# Reshaping a nanobody against ribosomal protein uL29

The target is bacterial large ribosomal subunit protein uL29: MAFTKKVKQVYQNMTIEELKKELDKLTKEYISMNIQKSVKAPDNPMKIRNTRRLIALIKTLIREKELGIRK

The binder is a nanobody that starts as: QVQLQESGGGLEQAGDSLRLSCAASGLPAYYLSSGWFRQAPGKEREFVAYINTVLYDEYYTNSVKGRFTISRDNAKNTVYLQMNSLKPEDTAVYYCARGKSAVFDSDEGDYDYWGQGTQVTVSS

The two are predicted to dock like this:
Amino acid sequence: MAFTKKVKQVYQNMTIEELKKELDKLTKEYISMNIQKSVKAPDNPMKIRNTRRLIALIKTLIREKELGIRK
Amino acid sequence: QVQLQESGGGLEQAGDSLRLSCAASGLPAYYLSSGWFRQAPGKEREFVAYINTVLYDEYYTNSVKGRFTISRDNAKNTVYLQMNSLKPEDTAVYYCARGKSAVFDSDEGDYDYWGQGTQVTVSS
């Protein structure tokens, strides 16, 4: 499931620095959830998938801004 | 200009209920995580409740679990704190806050926008 246009606009308006900070937080949370999943069933299985998808979106936005395709 | 305005505070008796509201202007309703914090006289401000609509998370400090419920009306860009079974220990100024991250954090430093606070006083 893709994020809405409005949610994507929030991240599109972040600076590269803000996106990198958010990526770091999400990556740590994603790793933590995957470790817990191997021990017990997750409280919210949709959160793991949505976190992975948000990480992918943010990586794409960072790459686009670094290449000068997006301001 | 982003503005957060809390309302709904007041004087209540122990065991009663109260609902706080926090209206935001200049900030997209879908955008940020939302939190409630409180500060009792002479104490540090502490985390109470958190919600975000990006990852659909809710978190509560242990002392309010089962009694307080955070909720959000995206159409009104308003966050609520329903406080049931109030205790004198809940007496504090309550602040709403908005942060940019979809990851829960109880640290005040991760919240960019704050309201001015609303007083809640609970008598025994």
């Amino acid at each position: 499931m893709a994020f809405t246009k409005k949610v994507k606009q929030v991240y599109q308006n972040m600076t590269i620095e803000e996106l990198k900070k958010e990526l770091d937080k999400l990556t740590k949370e994603y790793i933590s959830m995957n470790i817990q999943k191997s021990v017990k069933a997750p409280d919210n299985p949709m959160k793991i998938r949505n976190t992975r998808r948000l990480i992918a979106l943010i990586k794409t936005l960072i790459r686009e801004k670094e290449l000068g395709i997006r301001k | 200009q982003v503005q957060l305005q809390e309302s709904g505070g007041g004087l209540e008796q122990a065991g009663d209920s109260l609902r706080l509201s926090c209206a935001a202007s200049g900030l997209p309703a879908y955008y940020l995580s939302s939190g409630w914090f409180r500060q009792a006289p002479g104490k540090e401000r502490e985390f109470v409740a958190y919600i975000n609509t990006v990852l659909y998370d809710e978190y509560y400090t242990n002392s309010v679990k089962g009694r307080f419920t955070i909720s959000r009306d995206n159409a009104k860009n308003t966050v609520y704190l329903q406080m049931n079974s109030l205790k004198p220990e809940d007496t504090a100024v309550y602040y709403c806050a908005r942060g940019k991250s979809a990851v829960f954090d109880s640290d005040e430093g991760d919240y960019d926008y704050w309201g001015q606070g609303t007083q809640v006083t609970v008598s025994s």

The site is mostly helical. Binder CDR1 lies against target K6 and V10, while CDR2 meets hydrophobic target F3, V7 and L54 and reaches N50 and K47. CDR3 faces a largely charged stretch of the target, including E18, E22, K25, L26 and E29.

All structures and binding effects here are predictions from modelled interfaces, not measurements. Each step changes the binder and is compared with the baseline, the best design so far. Numbering is sequential along each chain, without an antibody scheme.

## Step 1: Y to W at position 30, V to Y at 54, V to K at 103

This variant shows far poorer predicted binding. In the baseline, Y30 rests on target K6 and V10, V54 on target F3, V7 and L54, and V103 on target K25, L26 and E29. Added bulk or charge could upset any of these, but the variant has no reliable pose to inspect.

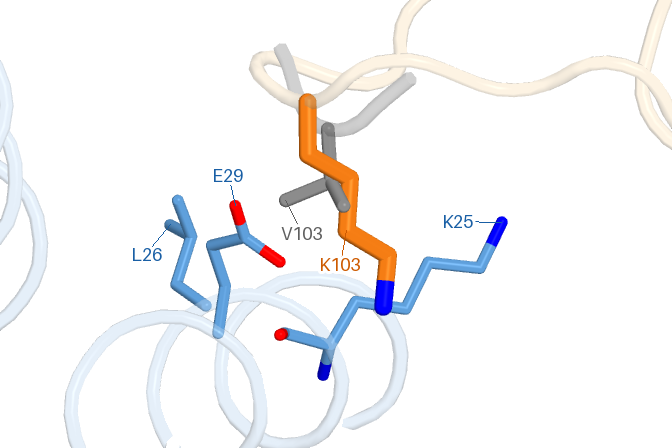
V to K at position 103, laid onto the baseline pose near target K25, L26 and E29, with the old side chain gray, the new orange and target residues blue. Each close-up shows one of several predicted models, with close polar atoms joined by dashes; the description keeps to bonds found in a majority of the models.

## Step 2: Y to W at position 30, V to P at 103, D to S at 110

Grafting these onto the baseline greatly loosens its predicted grip. Serine cannot keep D110's salt bridge to target K25, and proline constrains the CDR3 backbone. With placement uncertain, neither can be separated from the larger ring at 30.

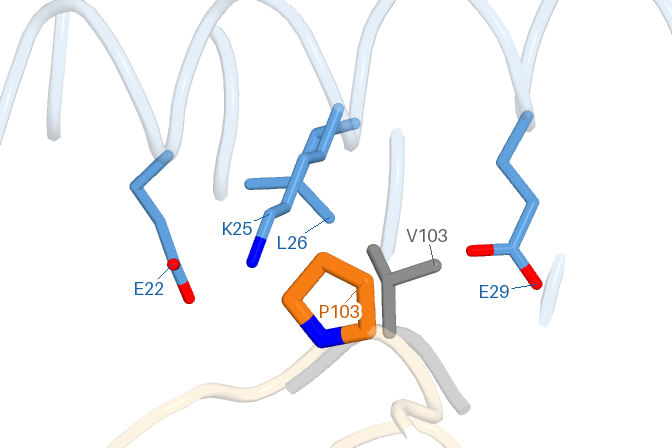
V to P at position 103, near target K25, L26 and E29.

## Step 3: Y to R at position 56, D to W at 57, A to R at 102

Computed affinity falls sharply. Y56 only grazes target N44, but D57 pairs with target K47 and the A102 backbone hydrogen-bonds to target E22. Losing an acid and adding arginines may suit this lysine-rich surface badly, though no dependable pose emerges.

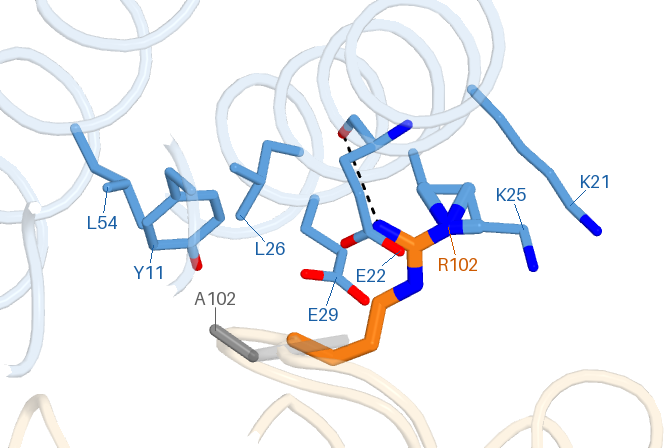
A to R at position 102, near target E22, K25 and L26.

## Step 4: Y to F at position 31, D to T at 57, D to T at 110

This binder should bind about as avidly as the baseline, which stays. Position 31 has no steady contact either way. T57 still lies against target K47, but the salt bridges to target K47 and K25 are gone, as is packing on target K6 and E29. Those bridges appear dispensable, perhaps because water competes for exposed charges.

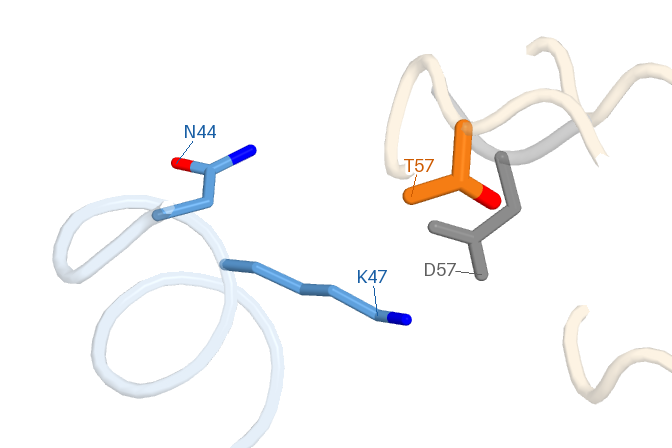
D to T at position 57, near target N44 and K47.

## Step 5: Y to Q at position 30, Y to V at 31, V to H at 103

All told, the variant is predicted to bind more weakly. Polar side chains replace those packed against target K6 and V10 and around target L26. Lost hydrophobic contact is plausible, but the pose is too uncertain to confirm it.

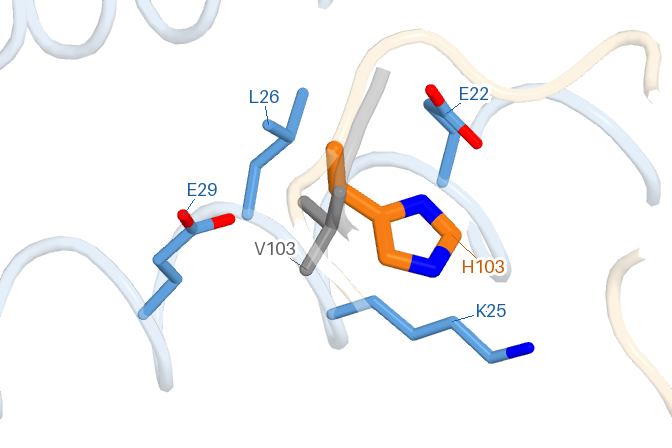
V to H at position 103, near target K25, L26 and E29.

## Step 6: P to E at position 28, Y to L at 31, V to I at 54

This variant shows better predicted binding and becomes the baseline. Neither 28 nor 31 holds a steady contact, before or after. I54 keeps target F3 and V7 but loses target L54; binder K100 gains target M14, while V103 leaves target E29. Isoleucine suits a greasy patch, yet these contacts do not single out a cause.

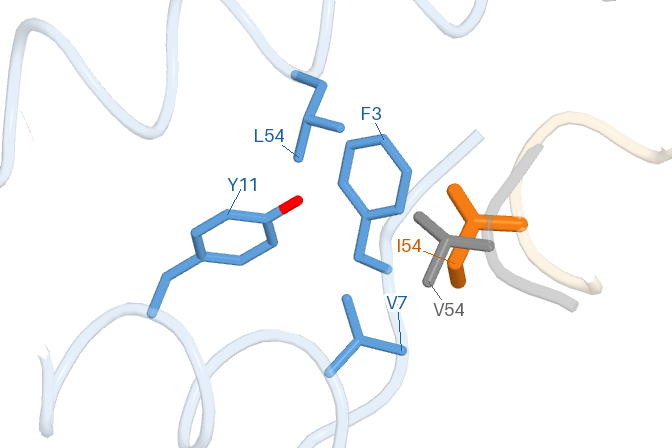
V to I at position 54, near target F3, V7 and L54.

## Step 7: S to D at position 34

Adding this change improves the modelled grip, and it carries forward. Neither serine nor aspartate steadily touches the target. Elsewhere, binder Y30 picks up packing on target V10 and binder L55 on target L54, while K100 releases target M14. The effect is presumably indirect, perhaps through how the loops sit.

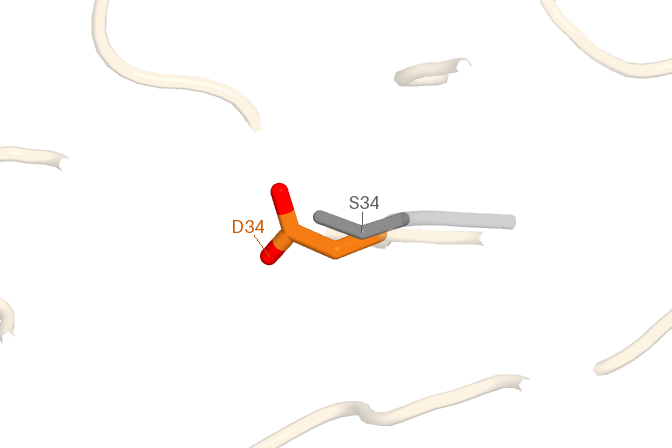
S to D at position 34, with no target residue close enough to draw.

## Step 8: L to N at position 55, D to N at 57, D to G at 110

Predicted affinity drops far below the baseline. L55 is nestled against target K47, N50, T51 and L54, whereas asparagine only skims this area. N57 trades the K47 salt bridge for a hydrogen bond to target E29, and G110 loses a marginal contact with target K25. Binder I54 gains target L54 but loses its backbone bond to target N50, and Y56 leaves target N44 and M46. Since step 4 tolerates losing both aspartates, I suspect the leucine.

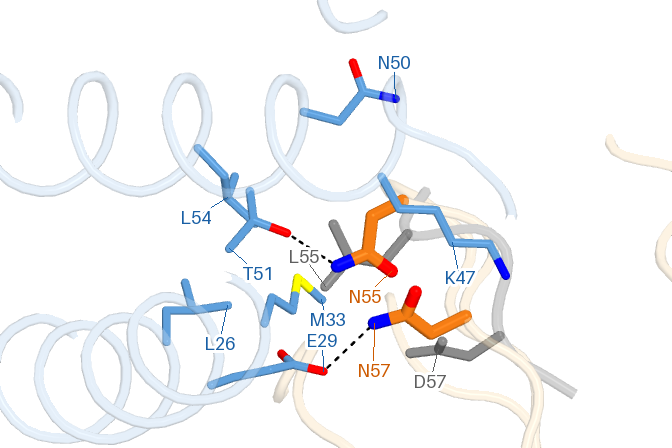
L to N at position 55 and D to N at 57, near target E29, K47, N50, T51 and L54.

## Step 9: L to D at position 32, Y to H at 59, K to R at 100

This binder should bind far less avidly, and it has no trustworthy pose. In the baseline, L32 sits against target V7, V10 and Y11, a setting likely to penalize a charge. The other changes look milder: Y59 only brushes target K47, and arginine retains the charge that pairs K100 with target E18.

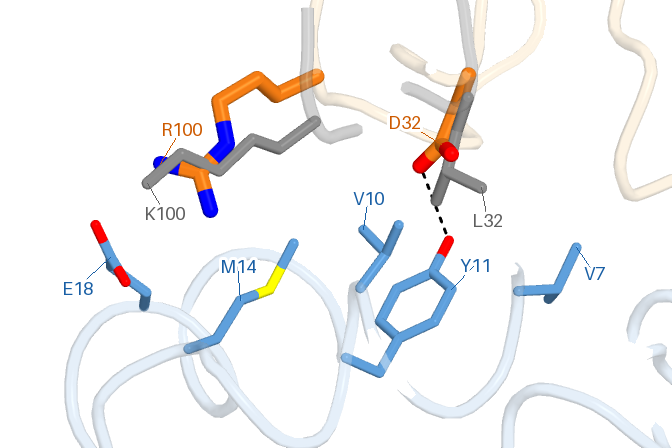
K to R at position 100 and L to D at 32, near target V7, V10, Y11 and E18.

## Step 10: Y to F at position 30, L to V at 31, I to V at 54

Overall, modelled binding is weaker. Y30 covers target K6, V7 and V10, but F30 only grazes V10, as position 31 does before and after. V54 keeps target F3 and V7 without the backbone bond to target N50, and binder L55 and Y56 lose packing too. Small trims together seem to unseat both loops.

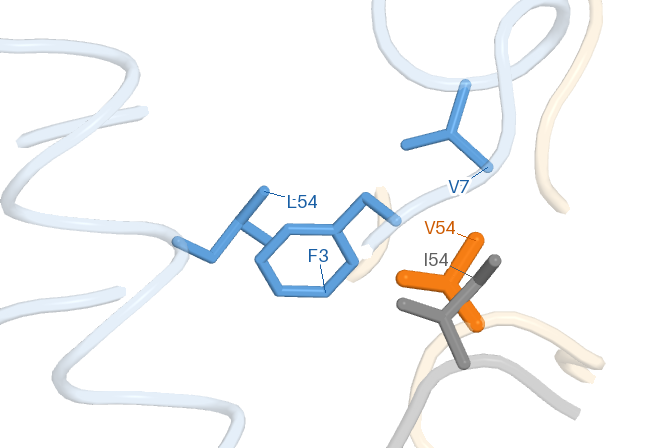
I to V at position 54, near target F3, V7 and L54.

## Step 11: L to N at position 55, Y to G at 56, D to N at 57

The variant shows much poorer computed binding and cannot be placed reliably. It removes the leucine beside target L54, the ring against target N44 and M46, and the charge opposite target K47, probably leaving CDR2 little to hold with.

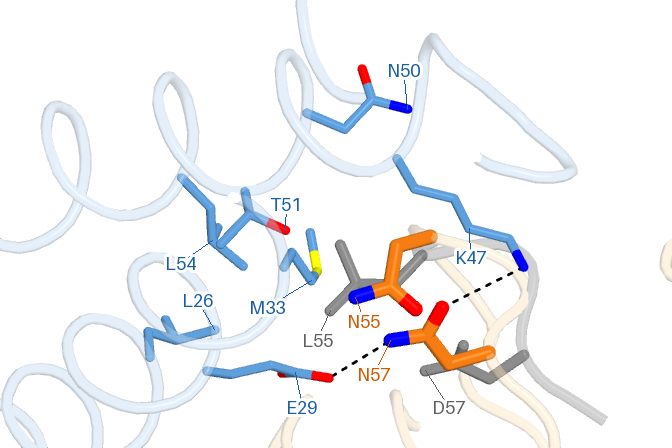
L to N at position 55 and D to N at 57, near target K47, N50, T51 and L54.

## Step 12: L to Y at position 31, L to V at 32, S to G at 101

Grafting these in loosens the predicted grip considerably. Position 31 stays marginal at target V10. V32 just reaches target Y11, giving up leucine's packing there and on V7 and V10, while G101 lacks the hydroxyl to hydrogen-bond to target E22. CDR2 also loses packing on target L54 and N44. Either shortened side chain could be responsible.

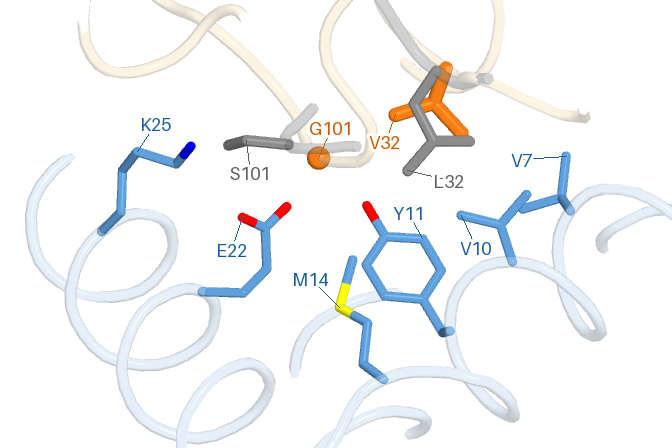
L to V at position 32 and S to G at 101, near target V7, V10, Y11 and E22.

## Step 13: Y to F at position 56, D to S at 105, G to A at 109

Computed affinity rises, making this the baseline. F56 lies against target N44 and M46 just as tyrosine does, so the hydroxyl appears unnecessary. Positions 105 and 109 have no steady contacts in either design, and the interface leaves the gain unexplained.

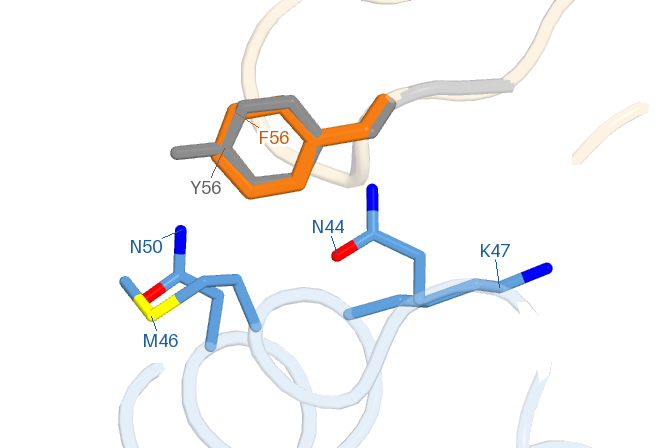
Y to F at position 56, near target N44 and M46.

## Step 14: E to W at position 28, Y to R at 30, S to M at 101

This binder is expected to bind much less avidly. E28 only brushes target N13, but arginine replaces the ring on target K6, V7 and V10, and methionine cannot reproduce serine's bond to target E22. Both losses are plausible causes, though the pose is unresolved.

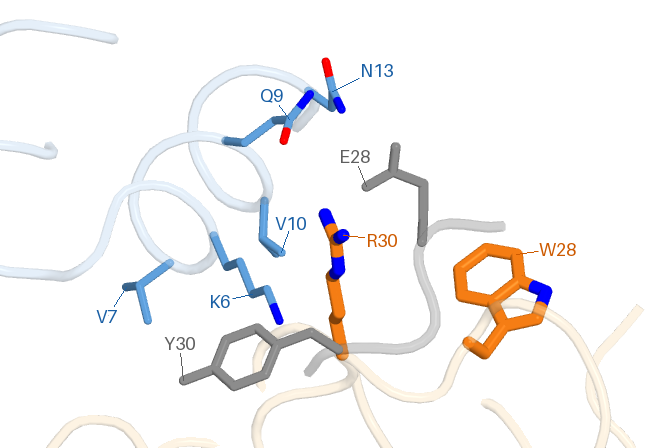
Y to R at position 30 and E to W at 28, near target K6, V7, V10 and N13.

## Step 15: V to Y at position 103

On its own, this change greatly weakens predicted binding. Valine fits against target K25, L26 and E29; tyrosine lies on E22 and K25 instead. New packing of binder F56 on target K47 and a salt bridge from D110 to target K21 do not compensate. I infer that the spot beside L26 prefers valine's compact, branched shape, consistent with the lysine, proline and histidine variants.

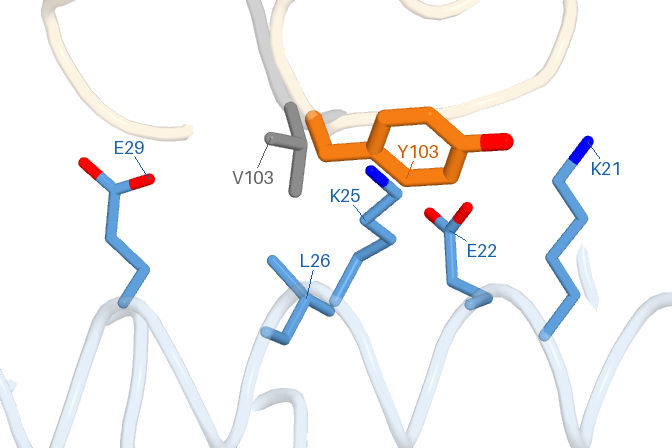
V to Y at position 103, near target E22, K25, L26 and E29.

## Step 16: L to V at position 32, L to F at 55, A to G at 102

The variant shows far poorer predicted binding, with no dependable pose. Valine may fall short of target V7 and V10, and phenylalanine may fit badly against target N50, T51 and L54. Glycine could keep the backbone bond to target E22 but makes the loop more flexible.

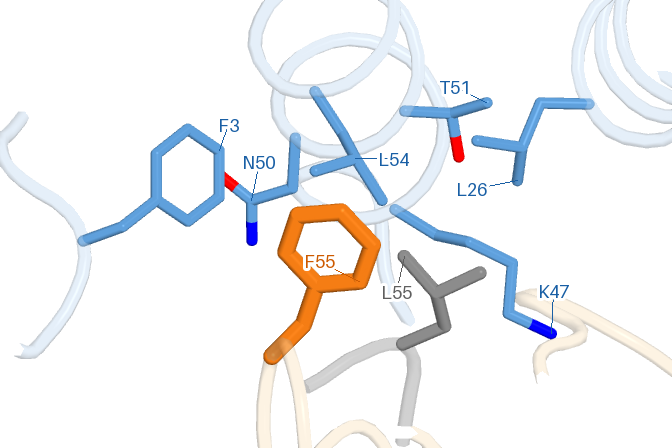
L to F at position 55, near target N50, T51 and L54.

## Step 17: I to P at position 54

This change loosens the modelled grip. Proline still contacts target F3, V7 and L54, but the backbone hydrogen bond to target N50 disappears. Binder Y30, L55 and F56 also lose target V7, L54 and N44, respectively. Backbone geometry here probably helps seat the surrounding residues.

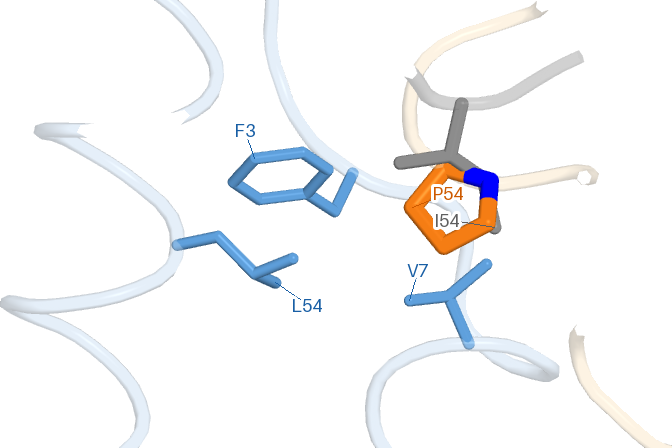
I to P at position 54, near target F3, V7 and L54.

## What the target wants

The best design carries the changes from steps 6, 7 and 13. It has a confidently modelled interface and is predicted to bind far better than the start.

Final sequence: QVQLQESGGGLEQAGDSLRLSCAASGLEAYLLSDGWFRQAPGKEREFVAYINTILFDEYYTNSVKGRFTISRDNAKNTVYLQMNSLKPEDTAVYYCARGKSAVFSSDEADYDYWGQGTQVTVSS

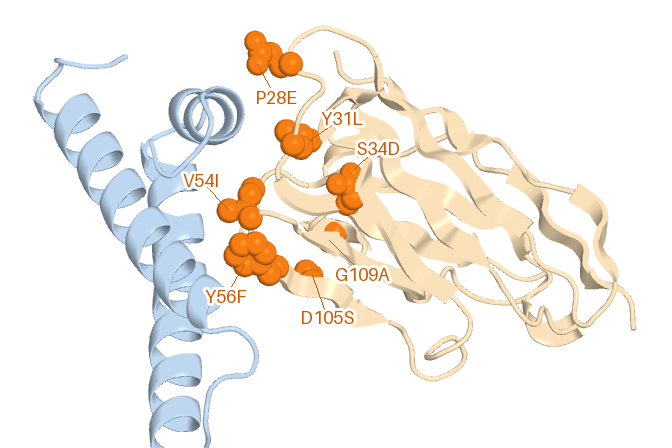
The final complex, with the target pale blue, the binder pale orange and side chains that differ from the start as orange spheres.

The predictions favor closely fitted hydrophobic side chains. In CDR1, that means Y30 on target K6, V7 and V10, and L32 on target V7, V10 and Y11. In CDR2, it means I54 on target F3, V7 and L54 with its backbone bonded to target N50, L55 on target N50, T51 and L54, and an aromatic ring at 56 against target N44 and M46.

In CDR3, they favor compact V103 beside target L26, with S101 and the A102 backbone bonded to target E22 and K100 paired with target E18. Away from the contacts, aspartate is preferred to serine at 34, while the salt bridges from binder 57 and 110 look optional.

The predictions argue most directly against tyrosine at 103 and proline at 54. Polar, charged or resized replacements at 30, 32 and 55 also fare poorly, though that evidence comes only from combined changes.